Client: The target is flavodoxin from Bacillota, with this sequence: MAKTLITYFGTYGTTEKFAKNIAELTGGDLFEIEPVIPYDKDTAHYEELAEYAKKERDNDTRPEIKTLPDVTNYDYIFIGYPMWWYTYPQIIRTFIESVDLSGKTIIPFNSHEGSGDGGTYKELQEALPDSKVLVGLPIRGQNLKDYDQKGNIKEWLDGLKIDWSK

The starting minibinder is: EEVFETVEEAAEAMAERMEERFGFEFTDEQREHLEDAVEHLVERRGPAILRSRPKELFRSLVRAQFQ

Modelled complex:
Amino acid sequence: MAKTLITYFGTYGTTEKFAKNIAELTGGDLFEIEPVIPYDKDTAHYEELAEYAKKERDNDTRPEIKTLPDVTNYDYIFIGYPMWWYTYPQIIRTFIESVDLSGKTIIPFNSHEGSGDGGTYKELQEALPDSKVLVGLPIRGQNLKDYDQKGNIKEWLDGLKIDWSK
Amino acid sequence: EEVFETVEEAAEAMAERMEERFGFEFTDEQREHLEDAVEHLVERRGPAILRSRPKELFRSLVRAQFQ
Repeated sequence: MAKTLITYFGTYGTTEKFAKNIAELTGGDLFEIEPVIPYDKDTAHYEELAEYAKKERDNDTRPEIKTLPDVTNYDYIFIGYPMWWYTYPQIIRTFIESVDLSGKTIIPFNSHEGSGDGGTYKELQEALPDSKVLVGLPIRGQNLKDYDQKGNIKEWLDGLKIDWSK
Repeated sequence: EEVFETVEEAAEAMAERMEERFGFEFTDEQREHLEDAVEHLVERRGPAILRSRPKELFRSLVRAQFQ
């Protein structure tokens, strides 16, 4: 049986919904990447969060993560995130620098509202030269919110040619 | 008097406002992605958002940087 871990970070629930669909289809374990200092998730404060996220990117910060998973016994690691200013959130950089992903197969997924994957799958492969980063799936966040995406996600997963039951 | 006739006009104006507000510089490719976001919003909310709701358009596009 292949051991699969589905890790994700998100602020408004769409990335979490994506991750839960992947877990259902693969039988993998879910792991939320949680910061020590929480982000302000109040939708009335979108501009404030945007400004904070821009500063994280500009300063190349590494937000501290509460708890890291033990990845030793997993073969496949999904990494899910929203698009923040045309890259993955800086907390994803904390995660990939804090966990030994050498020799793992990495499967990215992301939500967006127009940027697609934004080149982040290539960016992730460049950051993880000792891992194999597969072709991920970008889904528009509004579509994750408004429509059942399981069929779309299943088609993508089937195309990876991995036997999730093993 | 923020009246936009096209998705492209709205996207360019919004990119300029975001550059001013947040200090971000959009590449040509990123401007195309912003245009896609505006087009998607028009499809969901109707074209009136281009002509009568420029403040709502700006806020919606700021959100698009986090989805």

Consultant: Every structure and outcome here is a computed prediction, not a measurement.

Client: What does the binder mutation K55E do to binding?

Consultant: Improvement, as predicted, so this variant becomes the running best. The charge reverses on helix 4, but neither Lys55 nor Glu55 keeps in contact with the target, so the contacts don't explain the gain.

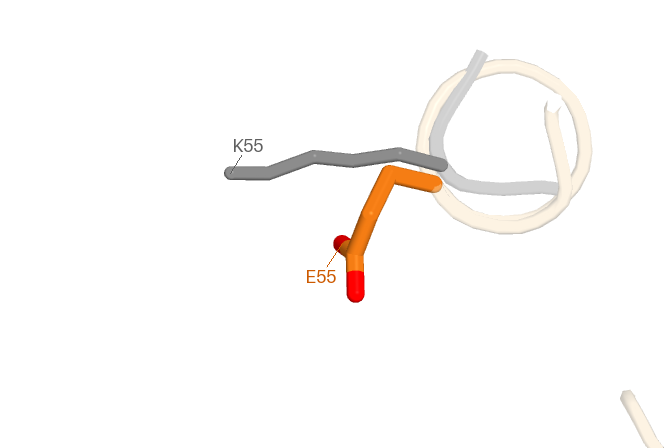
K55E, with no target residue near enough to draw; close-ups show old side chains in gray, new ones in orange and target residues in blue. In every panel, a dashed line is a polar contact in that particular model; a bond that most other predictions lack is treated as absent in the text.

Client: Should I worry about R21Y, R59Y and V62A together?

Consultant: Yes, predicted binding is far worse, with no reliable placement on the target. In the running best, Arg21 on helix 1 forms salt bridges with target Glu47 and Glu51. On helix 4, Val62 rests against that same Glu47 and Arg59 grazes it. Removing positive charge beside this acidic patch is a plausible cause, though no mutation is isolated.

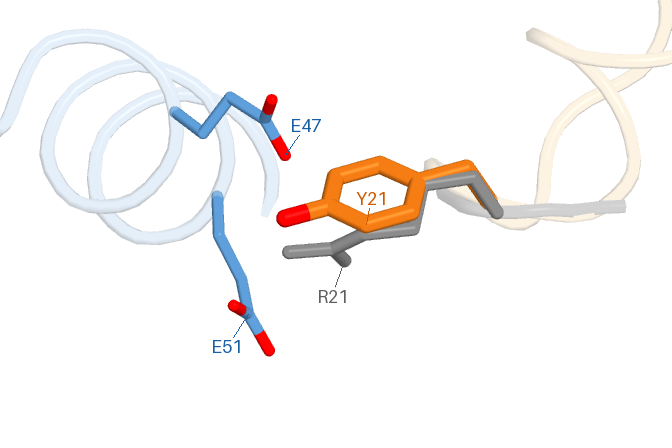
R21Y, laid onto the earlier design's pose, with target Glu47 and Glu51.

Client: Can you tell me whether V62P improves affinity?

Consultant: No, predicted affinity drops sharply. Binder Val62 sits against target Glu47, whereas the proline variant finds no convincing bound position. Proline lacks the backbone NH that a helix needs for hydrogen bonding, so it probably distorts helix 4.

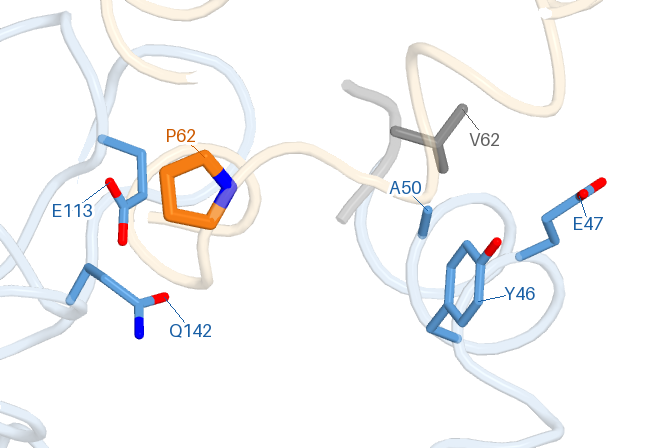
V62P, laid onto the earlier design's pose, with target Tyr46, Glu47, Ala50, Glu113 and Gln142.

Client: What are A64L and Q65R likely to do to binding?

Consultant: Likely diminish it greatly. On binder helix 4, Ala64 lies against target Glu113. Its neighbour Gln65 touches target Trp85 and Tyr86 and shares a backbone-to-backbone hydrogen bond with that tryptophan. The variant has no dependable docking arrangement. Larger side chains may not fit so close to the target, but either mutation could be responsible.

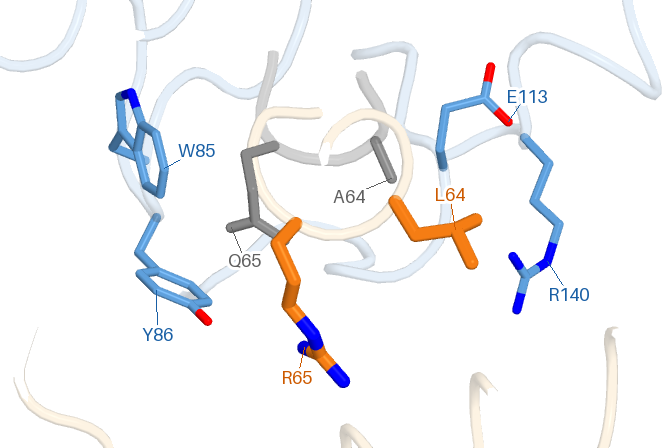
A64L and Q65R, with target Trp85, Tyr86, Glu113 and Arg140.

Client: Sum up the binding consequence of F22I with F24L.

Consultant: A large predicted decline. Binder Phe22, on helix 1, contacts target Ala50, Glu51 and Trp85, and its backbone hydrogen-bonds to target Lys54. Phe24, in the following loop, meets target Lys54, Arg57, Trp85 and Tyr86. With both replaced, no trustworthy complex emerges. Isoleucine and leucine are still hydrophobic, which suggests that the size or flat face of at least one ring matters.

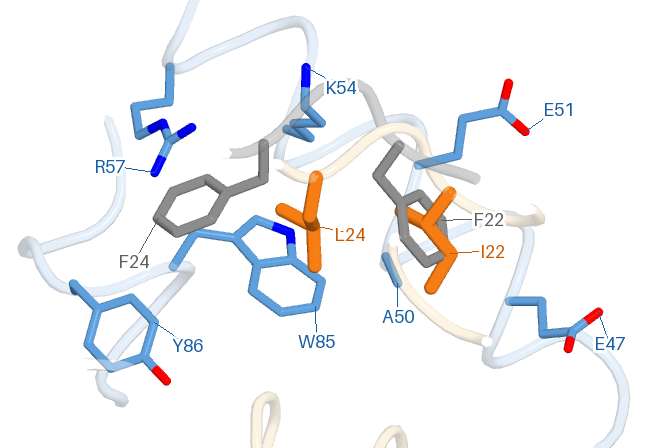
F22I and F24L, with target residues including Ala50, Lys54, Trp85 and Tyr86.

Client: Is H33Q anything to worry about?

Consultant: No, it seems to leave predicted binding about the same, and the running best stays. His33, on binder helix 2, touches target Tyr86, Gly114 and Ser115 and hydrogen-bonds to the Gly114 backbone. Glutamine loses that bond and the tyrosine contact, while the backbone of binder Gly23 gains a hydrogen bond to target Lys54. The lost interactions appear either minor or compensated.

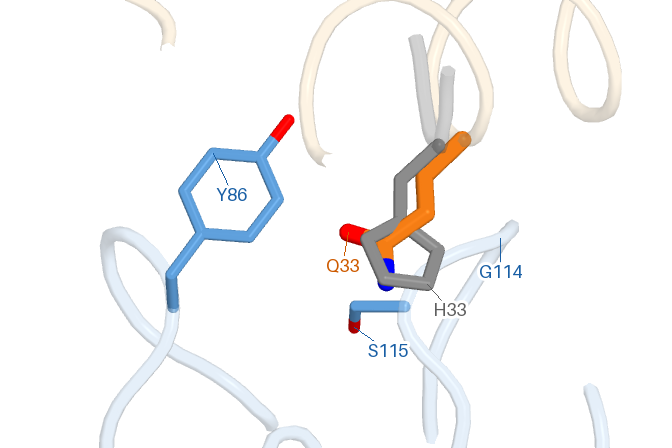
H33Q, with target Tyr86, Gly114 and Ser115.

Client: Does F24D improve affinity for the target?

Consultant: No, computed affinity drops. Aspartate in this binder loop still touches target Lys54 and makes a salt bridge with Arg57, but it gives up the ring's contacts with Trp85 and Tyr86. Binder Phe26 also loses target Tyr86. An exposed charge pair apparently cannot make up for uncovering those aromatic residues.

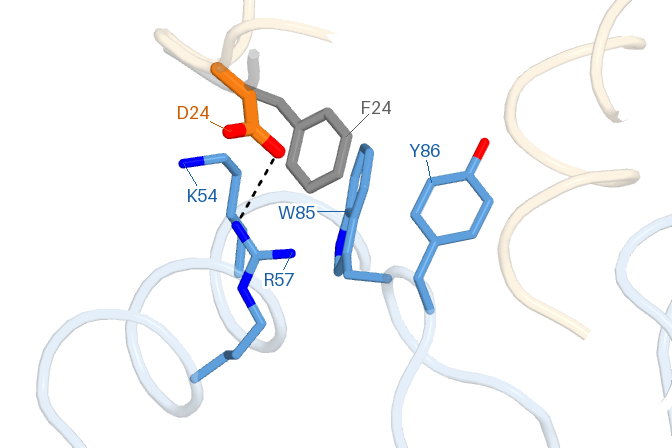
F24D, with target Lys54, Arg57, Trp85 and Tyr86.

Client: What's the likely effect of M18V, F22L and R63A?

Consultant: Much weaker binding is expected, and the variant cannot be placed with confidence. In the running best, Met18 and Phe22 on helix 1 both lean on target Trp85, while Arg63 on helix 4 lies against target Tyr46. All three replacements are smaller and may leave gaps around those rings, though their effects can't be separated.

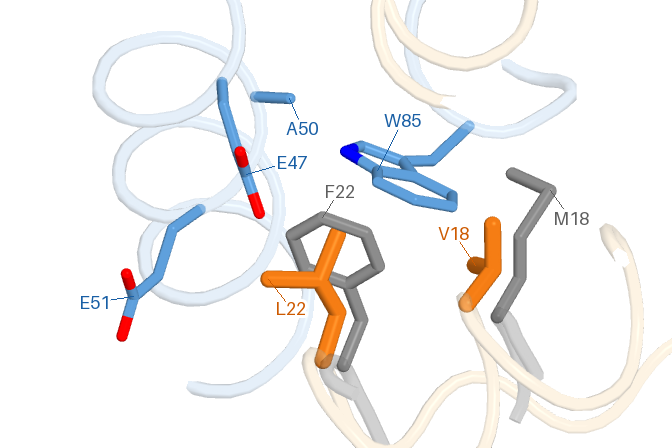
F22L and M18V, with target Glu47, Ala50, Glu51 and Trp85.

Client: Briefly, what is the consequence of F58H, V62K and R63N?

Consultant: A steep decline in modelled binding, with no settled bound arrangement. All three lie on binder helix 4, where Phe58 brushes target Glu47, Val62 sits against it, and Arg63 meets target Tyr46. Lysine near a glutamate sounds attractive, but this spot may need something compact and nonpolar. The other two mutations could equally be at fault.

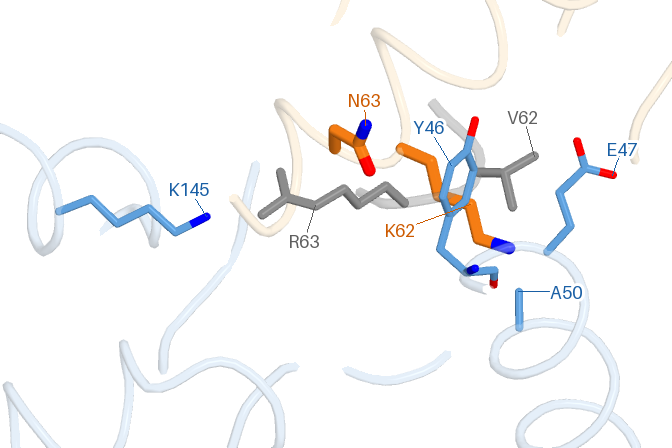
R63N and V62K, laid onto the earlier design's pose, with target Tyr46, Glu47, Ala50 and Lys145.

Client: Should I be concerned about R44E?

Consultant: Yes, binding is predicted to worsen. Arg44, on binder helix 2, contacts target Gln142. Glutamate loses that contact and puts a negative charge near target Asp146, so repulsion is a likely cause. Binder His33 also loses its hydrogen bond to the backbone of target Gly114.

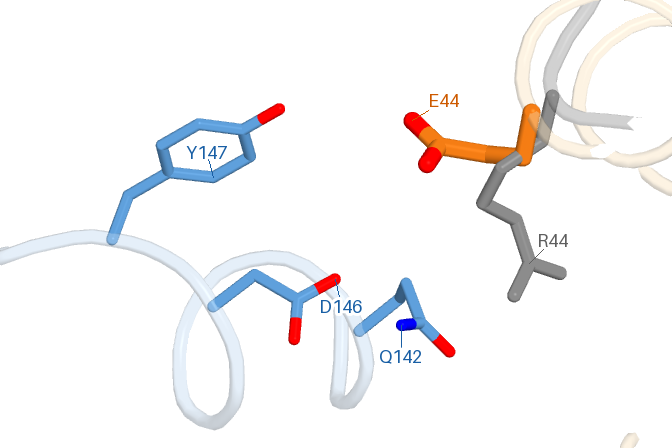
R44E, with target Gln142, Asp146 and Tyr147.

Client: Would Q30M raise the affinity?

Consultant: No, modelled affinity falls. Gln30, on binder helix 2, rests against target Tyr86 and hydrogen-bonds to it through its own backbone. Methionine keeps the contact but not the bond. Binder Phe26 and Gln65 also lose touch with that tyrosine, and binder Gln67 with target Glu113, so methionine may unsettle the surrounding fit.

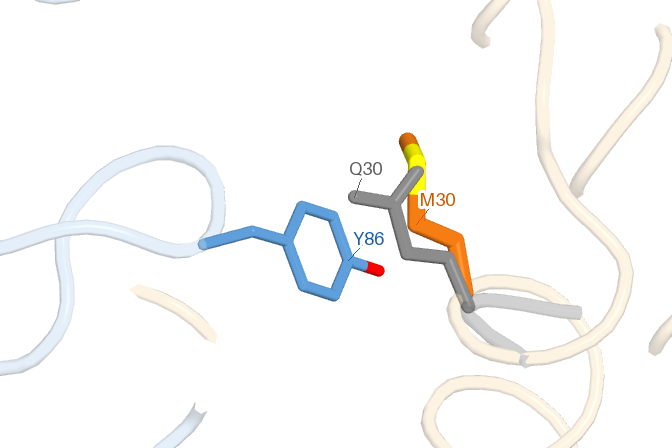
Q30M, with target Tyr86.

Client: And what's Q30A likely to do?

Consultant: Likely nothing much to predicted binding, so the running best is unchanged. Alanine also touches target Tyr86 without the hydrogen bond, so losing that bond is unlikely to explain the methionine result alone. Here the neighbouring contacts survive, binder Asp36 gains contact with target Gly114, and the backbone of binder Gly23 bonds to target Lys54. Leaving the neighbours undisturbed seems to matter more.

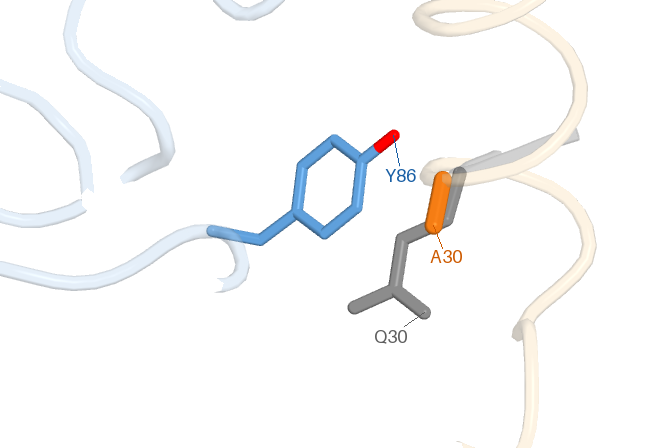
Q30A, with target Tyr86.

Client: Give me a short verdict on F24I with F26L.

Consultant: A predicted decline. In the binder loop, Ile24 keeps target Lys54 and Trp85 but no longer reaches Arg57 or Tyr86, while Leu26 still touches that tyrosine. Binder His33 and Gln65 both lose it. His33 also loses its hydrogen bond to target Gly114, although Gln65 gains one to the backbone of target Glu113. This fits a preference for a ring at position 24, but F26L may contribute.

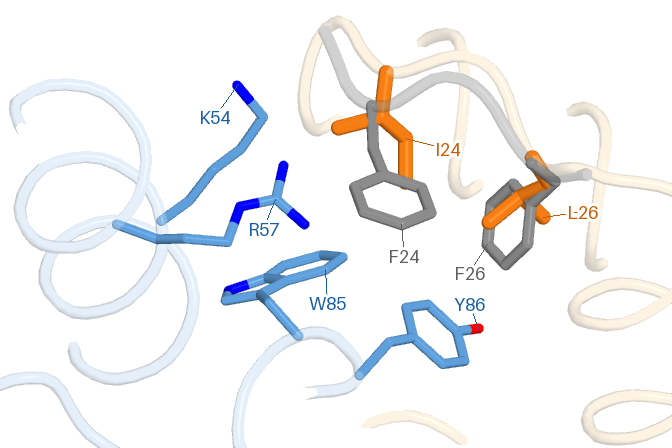
F24I and F26L, with target Lys54, Arg57, Trp85 and Tyr86.

Client: Should I worry about E5D with R63K?

Consultant: No, the pair is predicted to enhance binding, and both join K55E in the running best. Binder position 5, in a loop, has no lasting target contact either way, and Lys63 lies against target Tyr46 as arginine did. Elsewhere, binder Phe22 gains target Glu47, binder Ala37 gains target Glu113, and the backbone of binder Gly23 bonds to target Lys54. Binder Gln65, Phe66 and Gln67 lose contacts with target Tyr86, Leu49 and Glu113, respectively. The interface seems to resettle, but neither mutation can take sole credit.

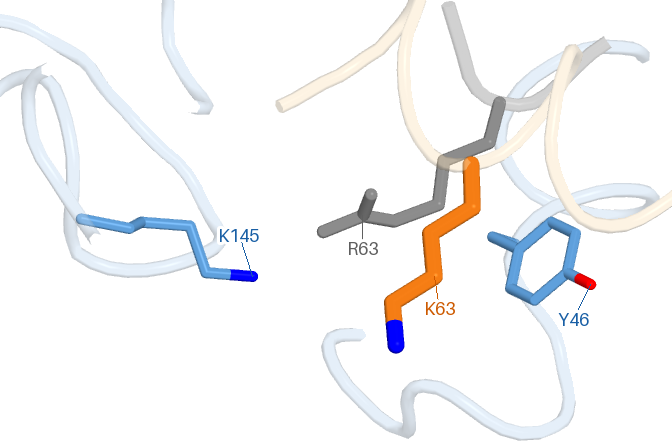
R63K, with target Tyr46 and Lys145.

Client: Tell me whether M18F, H40F and Q65M improve affinity.

Consultant: Yes, predicted affinity improves, and all three enter the running best. Binder Phe18 takes over methionine's contact with target Trp85, now ring against ring. On helix 2, Phe40 keeps histidine's contact with target Arg140 and also reaches Gln142. Binder Met65 only skims target Met83, Tyr86 and Glu113, giving up glutamine's hydrogen bond to the Glu113 backbone. The recently gained contacts of binder Gly23 and Ala37 disappear, as does that of binder Arg44 with target Gln142. Better nonpolar packing may outweigh these losses, though each mutation's share is unknown.

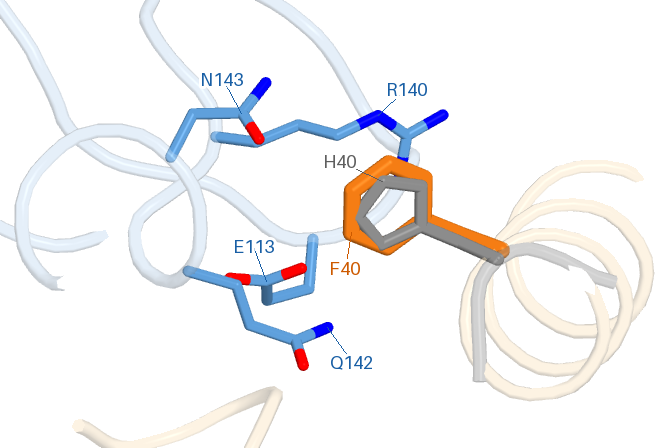
H40F, with target Glu113, Arg140, Gln142 and Asn143.

Client: What are M14I and D28E likely to do?

Consultant: Likely diminish binding, according to the prediction, so they are not kept. Binder positions 14, on helix 1, and 28, on helix 2, make no persistent target contact before or after. Binder Asp36 loses its contact with target Gly114, but that offers little explanation.

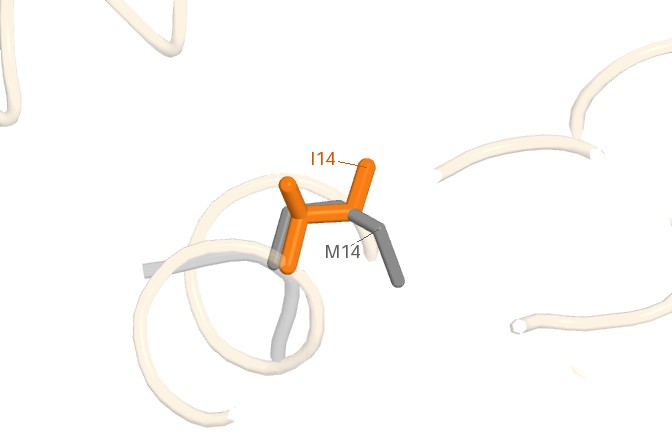
M14I, with no target residue near enough to draw.

Client: Which design is best overall?

Consultant: The one carrying E5D, M18F, H40F, K55E, R63K and Q65M. It is predicted to bind far better than the starting design, and its interface is modelled with confidence.

Its sequence is: EEVFDTVEEAAEAMAERFEERFGFEFTDEQREHLEDAVEFLVERRGPAILRSRPEELFRSLVKAMFQ

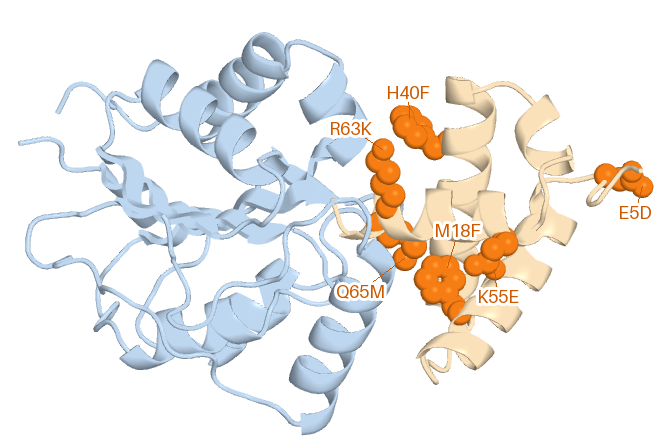
The whole final complex, with the target in pale blue, the binder in pale orange and side chains that differ from the start as orange spheres.

Client: So what does this target want from a binder?

Consultant: The predictions favor aromatic cover for target Trp85 and Tyr86, supplied by binder Phe18, Phe22, Phe24, Phe26 and Phe66, the last also reaching target Trp84. The case is clearest at position 24, since position 22 only changes alongside other mutations.

Around that patch they favor complementary charges: binder Arg21 with target Glu47 and Glu51, binder Asp36 with target Arg140, and binder Arg44 with target Asp146. The best design also lays Phe40 against target Arg140 and Gln142, sets Lys63 against target Tyr46, and keeps compact Val62 and Ala64 where helix 4 meets the target. There is some freedom at binder position 30, which tolerates alanine but not methionine, and at 33, which tolerates glutamine.

The predictions disfavor acidic residues at binder positions 24 and 44, and proline at 62. On the less specific evidence of combined mutations, they also argue against replacing the interface phenylalanines with smaller side chains, removing the arginines beside the target's acidic patch, or enlarging positions 64 and 65 together.